Mutating a nanobody against a Bacillales spore germination protein

The target was a spore germination protein from Bacillales: MNKWHEKDLDYIALGDSLTVGTGVPFWQQGFAERYLVESRRVLCRPVRFYKFAKNGATAGEILEISKSPCVEKAIREADIITITAGGNDLIRAARLFLQTKEIGILNKALKECTVNISALLTHIDALIAECEGPYIIRMINLYNPFSGTPQADSGVQKFNQHINSFSSYKNVKVADIYSVFKGREKELLSEDGIHPNARGYSLMEKTVSALGYSPLA

The starting nanobody, numbered sequentially along its chain, was: QVQLVETGGGSVQAGDSLTLSCAASERISDFDNMGWYRQVPGKEREPVAALLIYNNRPNYADSVEGRFTISRDNAKNTMYLRMSSLKPEDTAVYYCAARPNYVDVEKYIYWGQGTQVTVSS

Predicted structure:
């Protein structure tokens, strides 16, 4: 590497409880901290880390977080962005569906969630394009914590079709944690059956890292 | 800014019990995770216990499991560490730590100032 081009990189982690690292004690890092460590190792450069995340946040709430001046400044300077969003939207909708049996609730939640995630990516793209240079955006799709329910799995797969389609955006790749968690929920989820345990967060990080770092490296 | 204040440290004999308190400037429900680390001079801080706030699930380091109990009192914004069957090896400065539900800056974990626990043979 040419020392004349060496500079600190910025990693911005945006999201919900999965980005916060909920489900493990704070000495057992979530996926974002693990990805930071691996990014420093692979890129052989200092990486500054900024986390903007809220437990229980919907895609709409994450969109609103991204519009605050502090977060917008961080996005403009980002070289790496990870995004977790939509899980709380679908969990809330699934619970209400089970109470009411109205399929329209699931369809409405999917539509609203996809509109908000699209708006989030449009917002990020506009801000990060203001600064020249390579960058990467890594989205994480959704595992299904309710594997014994065919309706829930169908909803998660529809959501993931939408999330996976964002790989068509410039410098966006999607980590497929749905596939790597399927059939391993007892091993990878914490005792609440919803949030990952330490092994689950490690596997999330490895799945994101496996997407590589082009065009950064 | 979150403030954490530890109390309850002191000197005791091996086999005794001691309870540490950590008073928080915010509601316990505003945290994702609260817990305790300890540090022996010349060594790195090591984890002791943590409480996952959202489901009230405790986690313990192997060295203290079965002897220590972490708990909380939401009305007092206070977390506790009840330490039983204390050993000389438990002698350390004990630090309260907390991670908030909403992380919007560089600081992810807040730390207390520490309280000394000394266990004599």
């Amino acid at each position: 590497m040419n020392k004349w081009h060496e500079k600190d990189l910025d990693y911005i982690a945006l999201g919900d409880s999965l980005t916060v690292g909920t489900g493990v004690p704070f000495w057992q890092q979530g996926f974002a901290e693990r990805y930071l460590v691996e990014s420093r190792r692979v890129l052989c450069r200092p990486v500054r880390f900024y986390k903007f995340a809220k437990n229980g946040a919907t895609a709409g709430e994450i969109l609103e977080i991204s519009k605050s001046p502090c977060v917008e400044k961080a996005i403009r300077e980002a070289d790496i962005i990870t995004i977790t969003a939509g899980g709380n939207d679908l969990i809330r909708a699934a619970r209400l569906f089970l109470q009411t049996k109205e399929i329209g609730i699931l369809n409405k939640a999917l539509k609203e969630c996809t509109v908000n995630i699209s708006a989030l990516l449009t917002h990020i793209d506009a801000l990060i394009a203001e600064c020249e240079g390579p960058y990467i955006i890594r989205m994480i799709n959704l595992y299904n914590p309710f594997s014994g329910t065919p309706q829930a799995d169908s909803g998660v797969q529809k959501f993931n079709q939408h999330i996976n389609s964002f790989s068509s955006y410039k410098n966006v790749k999607v980590a497929d944690i749905y596939s790597v968690f399927k059939g391993r929920e007892k091993e990878l989820l914490s005792e609440d059956g919803i949030h990952p345990n330490a092994r689950g967060y490690s596997l999330m990080e490895k799945t994101v890292s496996a997407l590589g770092y082009s065009p950064l490296a | 800014q979150v403030q954490l204040v530890e109390t309850g440290g002191g000197s005791v004999q091996a086999g005794d019990s001691l309870t540490l308190s950590c008073a928080a400037s915010e509601r316990i429900s505003d945290f994702d995770n609260m817990g305790w680390y300890r540090q022996v001079p010349g060594k790195e801080r090591e984890p002791v216990a943590a409480l996952l706030i959202y489901n009230n699930r405790p986690n313990y380091a192997d060295s203290v499991e079965g002897r220590f109990t972490i708990s909380r009192d939401n009305a007092k914004n206070t977390m506790y560490l009840r330490m039983s069957s204390l050993k000389p090896e438990d002698t350390a400065v004990y630090y309260c730590a907390a991670r908030p539900n909403y992380v919007d800056v560089e600081k992810y974990i807040y730390w207390g100032q520490g309280t000394q626990v000394t266990v004599s043979s």

All structures and changes in binding described here came from computation, not from measurement.

1. The first step was A50K/Y54N, both in the binder's CDR2. Ala50 had rested against target Pro25 and Trp27, while Tyr54 had touched target Thr22, Gly23 and His195 and hydrogen-bonded to Asp192. The pair was predicted to be strongly deleterious, so the starting design remained the baseline. The variant could not be placed reliably on the target. Crowding by lysine and loss of the tyrosine's contacts were both plausible causes.

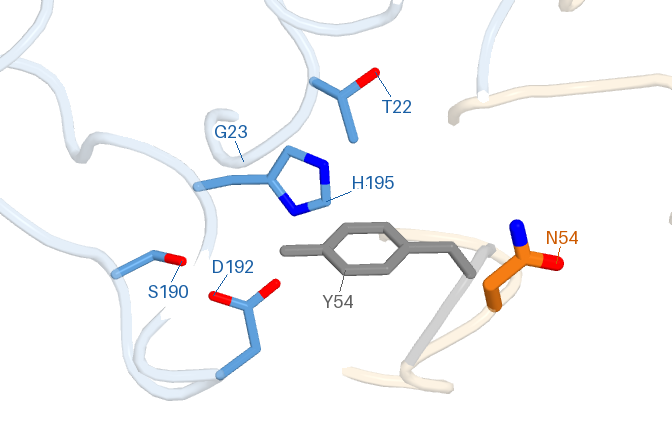
Y54N, laid onto the baseline pose near target Thr22, Gly23, Asp192 and His195, with the old side chain gray, the new one orange and target residues blue. Each close-up shows one of several predicted models, with close polar atoms joined by dashes; the description keeps to bonds found in a majority of the models.

2. D32A shortened a CDR1 aspartate that had touched target Val20 and hydrogen-bonded to target Thr22 and Asn55. This mutation was predicted to be highly deleterious and was dropped. No dependable binding pose emerged. An alanine side chain cannot form hydrogen bonds, which suggested that the aspartate's polar links helped anchor the binder on these target loops.

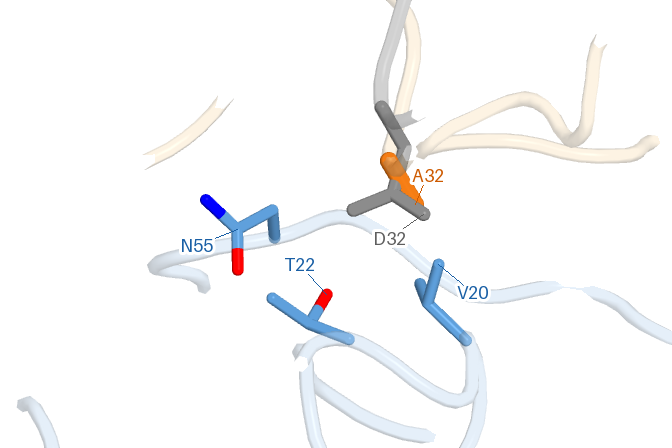
D32A with target Val20, Thr22 and Asn55.

3. In CDR3, V103I enlarged a valine that had lain against target Lys51 and shared a backbone hydrogen bond with target Ala53. Predicted to be beneficial, it entered the baseline. Ile103 kept both interactions and also reached target Val20. The extra carbon probably improved nonpolar packing, while the branched, strand-favoring shape preserved the backbone pairing.

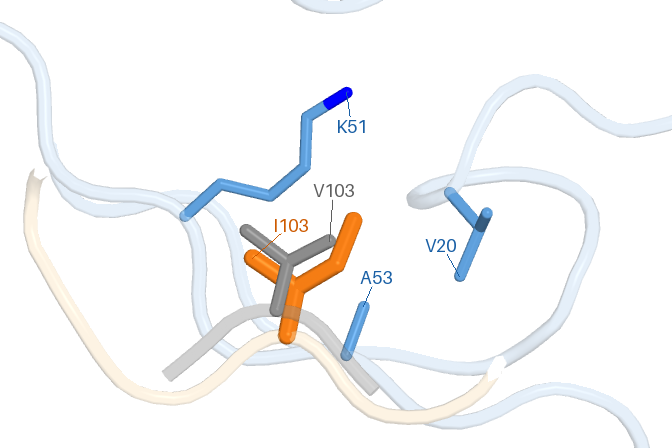
V103I beside target Val20, Lys51 and Ala53.

4. D32N put an amide in place of the CDR1 carboxylate that had bonded to target Thr22 and Asn55. The effect was predicted to be strongly deleterious, and the baseline stood. Asn32 still touched target Val20 and bonded to Thr22, but the bond to Asn55 disappeared, and binder Arg99 lost its hold on target Val20. Since the size hardly changed, the charge or hydrogen-bond acceptors of the carboxylate seemed to matter.

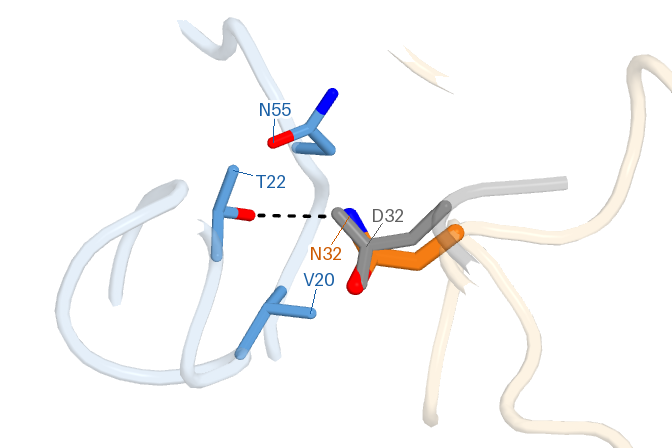
D32N near target Val20, Thr22 and Asn55.

5. N33Q lengthened the next CDR1 residue, which had hydrogen-bonded to the backbone of target Val24 and contacted Pro25 and Phe26. The mutation was predicted to be beneficial and was carried forward. Gln33 retained those contacts and added a bond to the backbone of target Phe26, although binder Leu52 lost touch with Val24. The longer side chain probably let the amide reach more of the loop's backbone.

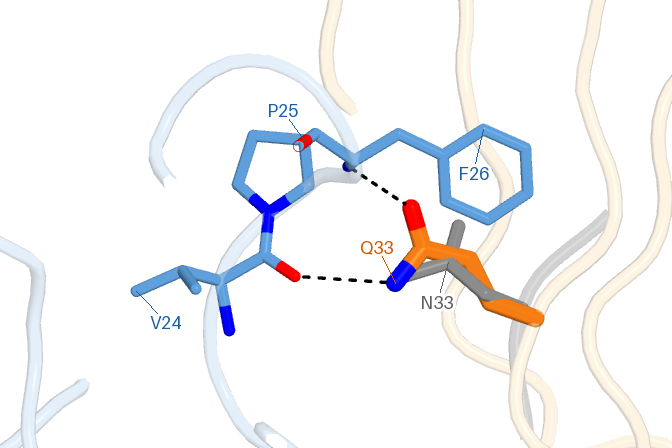
N33Q alongside target Val24, Pro25 and Phe26.

6. A98I/I103W added bulk to CDR3. Ala98 had only grazed target Phe26, whereas Ile103 had contacted target Val20 and Lys51 and paired with the Ala53 backbone. The combination was predicted to be severely deleterious and was discarded. Ile98 made no lasting target contact. Trp103 lay against target Phe52 and Ile65 without the backbone bond, and binder Arg99 and Tyr102 also lost packing contacts. The large indole may have displaced the loop, though its effect was not separated from that of A98I.

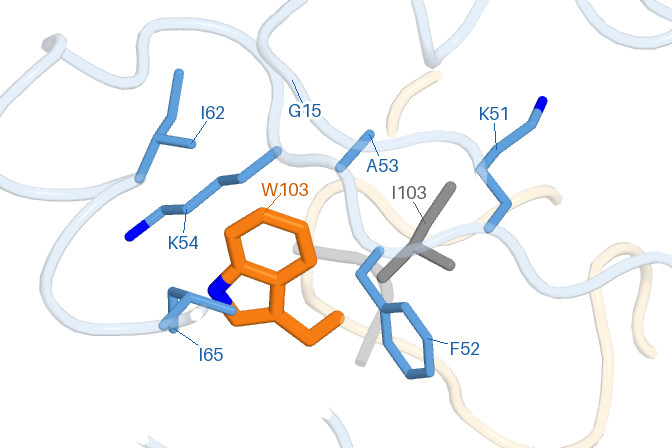
I103W among target Lys51, Phe52, Ala53, Lys54 and Ile65.

7. P100I replaced a CDR3 proline that had made no consistent contact with the target. It was predicted to be strongly deleterious, so the proline stayed. Ile100 had no steady partner either, and the contacts did not explain the result. One possibility was that proline's restricted backbone helped shape the loop for its neighbors.

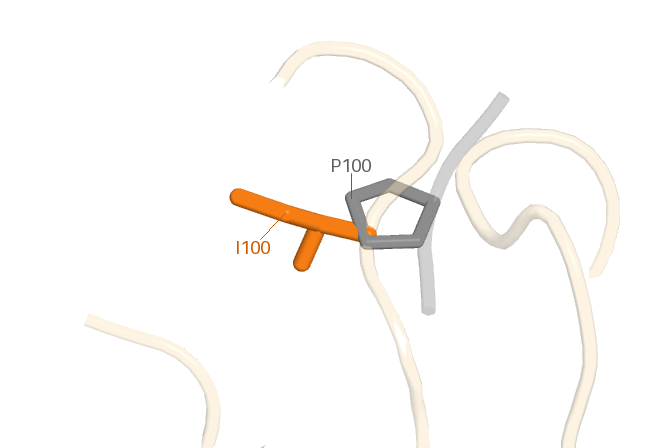
P100I, with no target residue close enough to be drawn.

8. D32Y/I103P changed both the CDR1 aspartate bonded to target Thr22 and Asn55 and the CDR3 isoleucine paired with target Ala53. Together they were predicted to be highly deleterious, and neither was kept. The model gave no trustworthy arrangement of the complex. Either mutation could have been responsible: tyrosine removed the carboxylate, and proline lacks the backbone NH used in strand pairing.

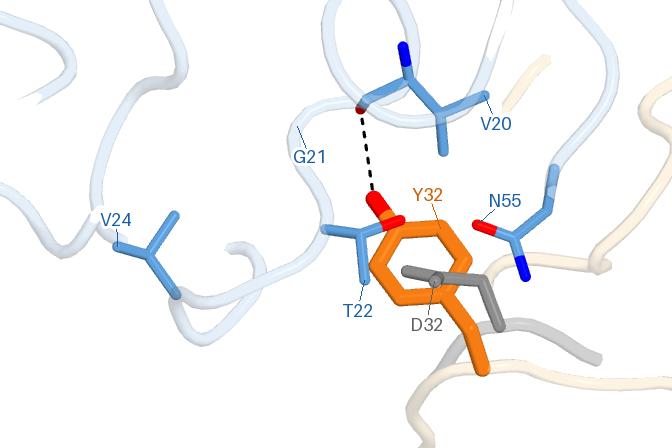
D32Y with target Val20, Gly21, Thr22, Val24 and Asn55.

9. N55Y/A98F introduced aromatic rings at two lightly engaged positions. The binder's Asn55, in CDR2, had brushed target Asp192, and Ala98, in CDR3, had brushed target Phe26. This step was predicted to be strongly deleterious and left the baseline unchanged. With the variant's placement uncertain, no new contacts could be assigned. One or both sites may have lacked room for a ring.

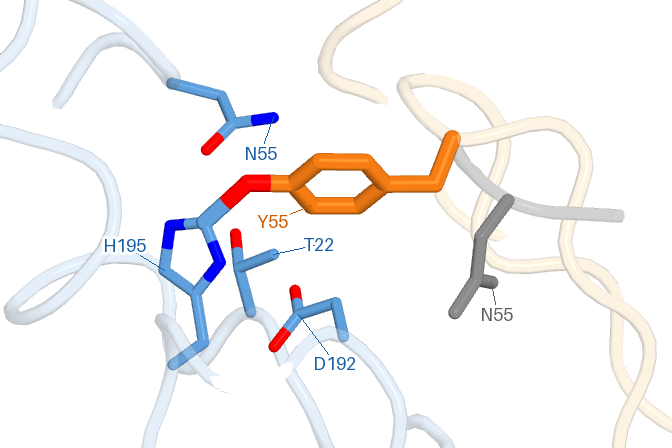
Binder mutation N55Y near target Thr22, Asn55, Asp192 and His195.

10. D32G/Y108F removed the CDR1 side chain bonded to target Thr22 and Asn55, along with the hydroxyl of a CDR3 tyrosine that had bonded to target Glu33 and leaned on Lys51. The pair was predicted to be severely deleterious and was set aside. Gly32 made only faint contact with target Asn55. Phe108 stayed against target Lys51 but lost the hydrogen bond, and binder Arg99 lost its packing against target Val20. The earlier single mutations of Asp32 suggested that D32G could suffice, leaving the cost of Y108F unknown.

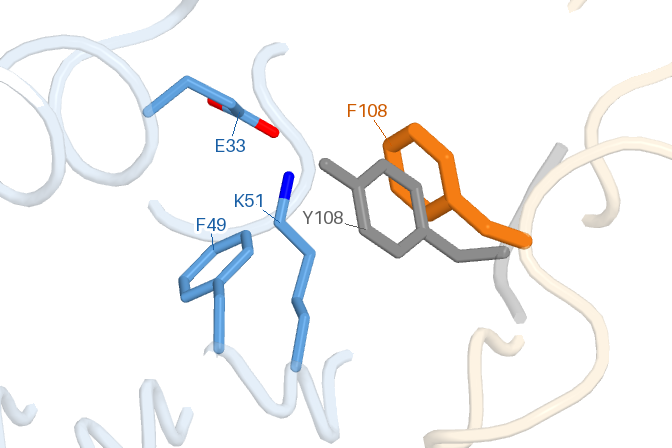
Y108F beside target Glu33, Phe49 and Lys51.

11. L52G stripped the side chain from a CDR2 leucine that had touched target Gly23. The change was predicted to be neutral, and the baseline kept leucine. Gly52 had no persistent target contact. Binder Arg57 lost its packing against target Glu191, while binder Arg99 no longer sat near the like charge of target Lys51. Either the leucine contributed little, or small losses and gains canceled.

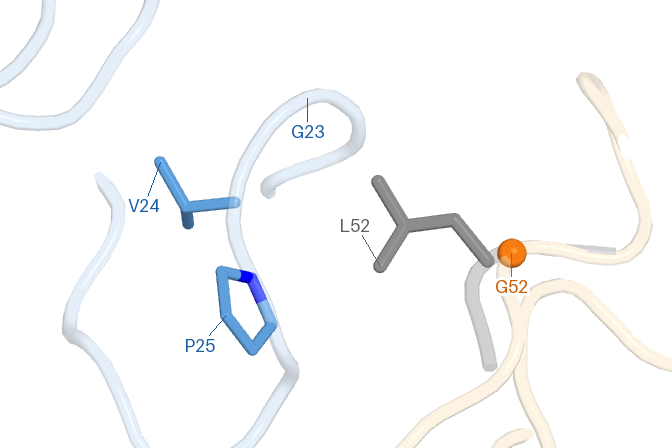
L52G near target Gly23, Val24 and Pro25.

12. G35R/A97E placed long, charged side chains at two small positions. Gly35 in CDR1 had skimmed target Phe26, and Ala97 in CDR3 had sat against the same residue. Predicted to be strongly deleterious, the pair was dropped. No reliable pose was found. The target's phenyl ring probably needed the nonpolar space that these small residues left open, although neither mutation was tested alone.

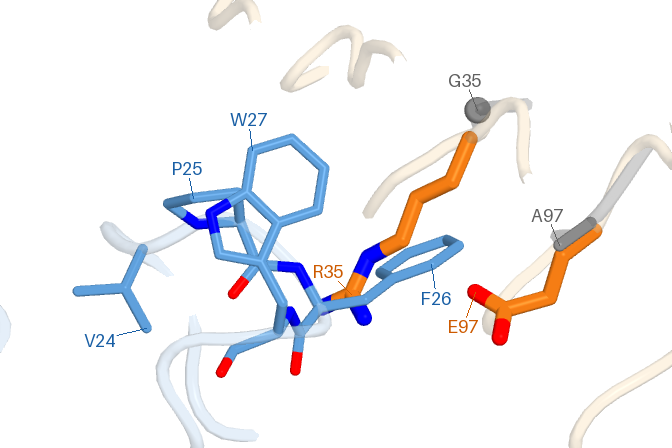
G35R/A97E, laid onto the baseline pose beside target Val24, Pro25, Phe26 and Trp27.

13. Q33A trimmed the CDR1 glutamine that had bonded to the backbone of target Val24 and Phe26 and touched Pro25. It was predicted to be highly deleterious, and glutamine was retained. Ala33 kept only a contact with target Phe26, while binder Arg99 exchanged a backbone bond to target Val20 for one to Val24. This supported the inference that the amide's hydrogen bonds gave the position its value.

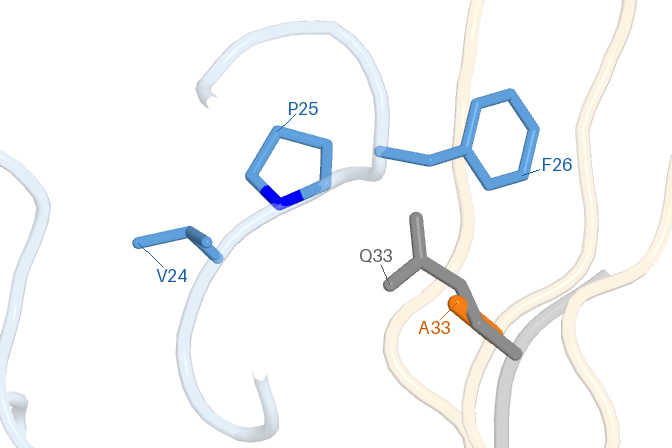
Q33A with target Val24, Pro25 and Phe26.

14. A50L enlarged the CDR2 alanine next to target Pro25 and Trp27. The mutation was predicted to be strongly deleterious and was not adopted. Leu50 touched both residues and also target Phe26. Elsewhere, however, binder Leu52, Tyr54 and Tyr108 lost contact with target Gly23, His195 and Lys51, respectively. The leucine probably acted as a wedge, gaining local contact at the expense of the wider fit.

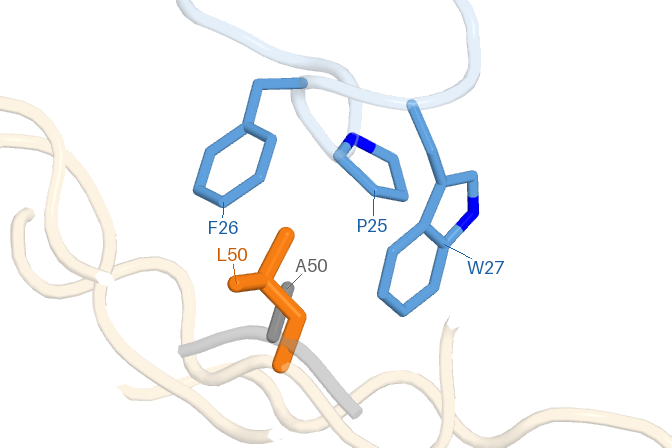
A50L alongside target Pro25, Phe26 and Trp27.

15. D104R/V105G altered adjacent CDR3 residues. Both had made only glancing contact with target Lys51 and Phe52, as had Asp104 with target Cys70. The pair was predicted to be beneficial and joined the baseline. Arg104 remained just as loosely engaged, but Gly105 formed a backbone-to-backbone hydrogen bond with target Lys51. Glycine's flexibility may have extended the pairing along the target strand, though the charge reversal could also have contributed.

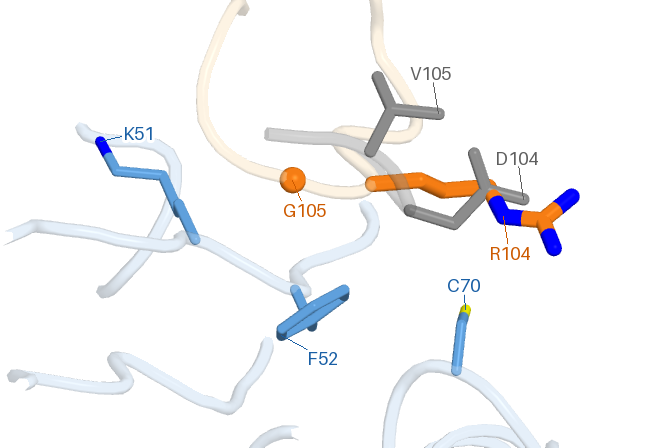
D104R/V105G near target Lys51, Phe52 and Cys70.

16. Y102D exchanged a CDR3 ring that had rested on target Lys54 and Ile65 for a short acid. The outcome was predicted to be neutral, so Tyr102 remained. Asp102 kept the contact with target Lys54 but not Ile65, while binder Arg104 settled against target Phe52 and Ile65. The arginine's long side chain may have compensated for the missing ring.

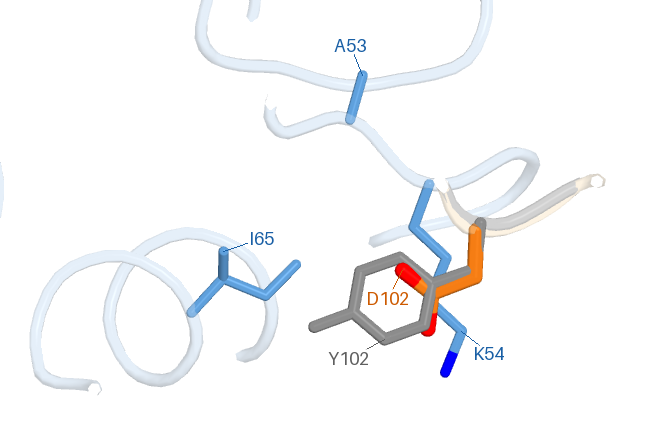
Y102D beside target Ala53, Lys54 and Ile65.

17. L52Y put an aromatic residue in place of the CDR2 leucine touching target Gly23. It was predicted to be deleterious and was not kept. Tyr52 contacted target Val24 and Pro25 instead, and binder Arg57 lost its packing against target Glu191. That loss had also accompanied the neutral L52G, so an awkward fit of the larger ring was the likelier explanation.

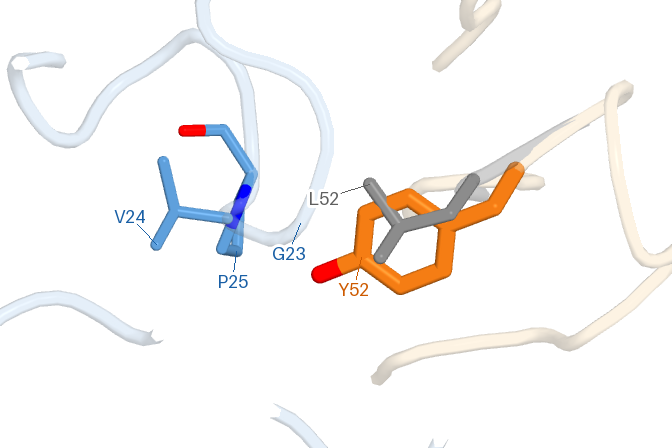
L52Y with target Gly23, Val24 and Pro25.

18. D32E/I109L lengthened the CDR1 acid that had touched target Val20 and bonded to Thr22 and Asn55, and reshaped a CDR3 residue with no stable target contact in the baseline. The pair was predicted to be neutral and was not carried forward. Glu32 contacted all three target residues but hydrogen-bonded only to Thr22. Binder Leu109 and Ala50 reached target Phe26, and binder Glu106 gained a bond to target Tyr50, while binder Tyr108 lost its bond to target Glu33. Keeping the negative charge probably made D32E tolerable, although I109L could have masked a cost.

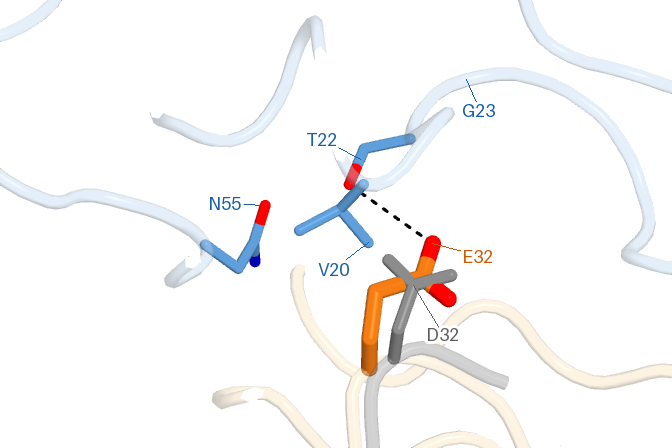
D32E near target Val20, Thr22, Gly23 and Asn55.

The best design carried N33Q/V103I/D104R/V105G. It had a confidently modeled interface and was predicted to bind far better than the starting nanobody.

Its sequence was: QVQLVETGGGSVQAGDSLTLSCAASERISDFDQMGWYRQVPGKEREPVAALLIYNNRPNYADSVEGRFTISRDNAKNTMYLRMSSLKPEDTAVYYCAARPNYIRGEKYIYWGQGTQVTVSS

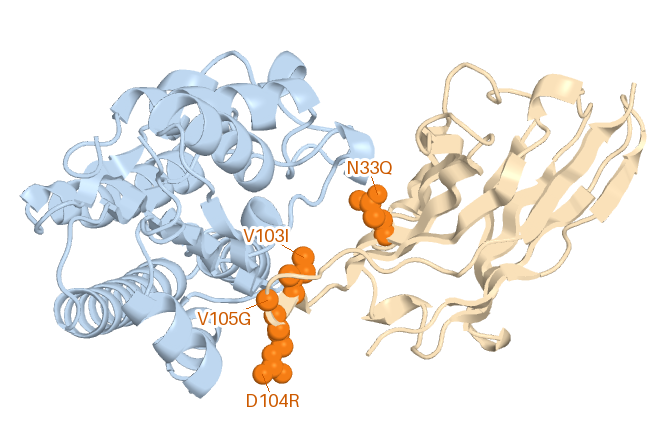
The whole final complex, with the target pale blue, the binder pale orange and the side chains that differ from the start as orange spheres.

Along the target loop from Val20 to Trp27, the predictions favored specific polar partners. Binder position 32 suited an acid, with aspartate bridging target Thr22 and Asn55, and position 33 suited a glutamine that could reach the loop's backbone. Around target Phe26 and Trp27, they favored keeping binder Ala50 small, and probably Gly35, Ala97 and Ala98 too. Binder Tyr54 and Arg57 engaged target Asp192 and Glu191, and binder Arg99 bonded to the backbone of target Val20 and Gly21, but their individual worth was not tested.

Along the target strand containing Lys51 and Ala53, the predictions favored backbone pairing with CDR3, with isoleucine at binder position 103, the Arg104 and Gly105 pair, and Pro100 retained. Binder positions 52 and 102 each tolerated a smaller residue without gain. The changes to avoid were removing the carboxylate at 32 or the amide at 33, placing a tyrosine ring at 52, and adding bulk or charge where small binder residues made room for the target's aromatic side chains.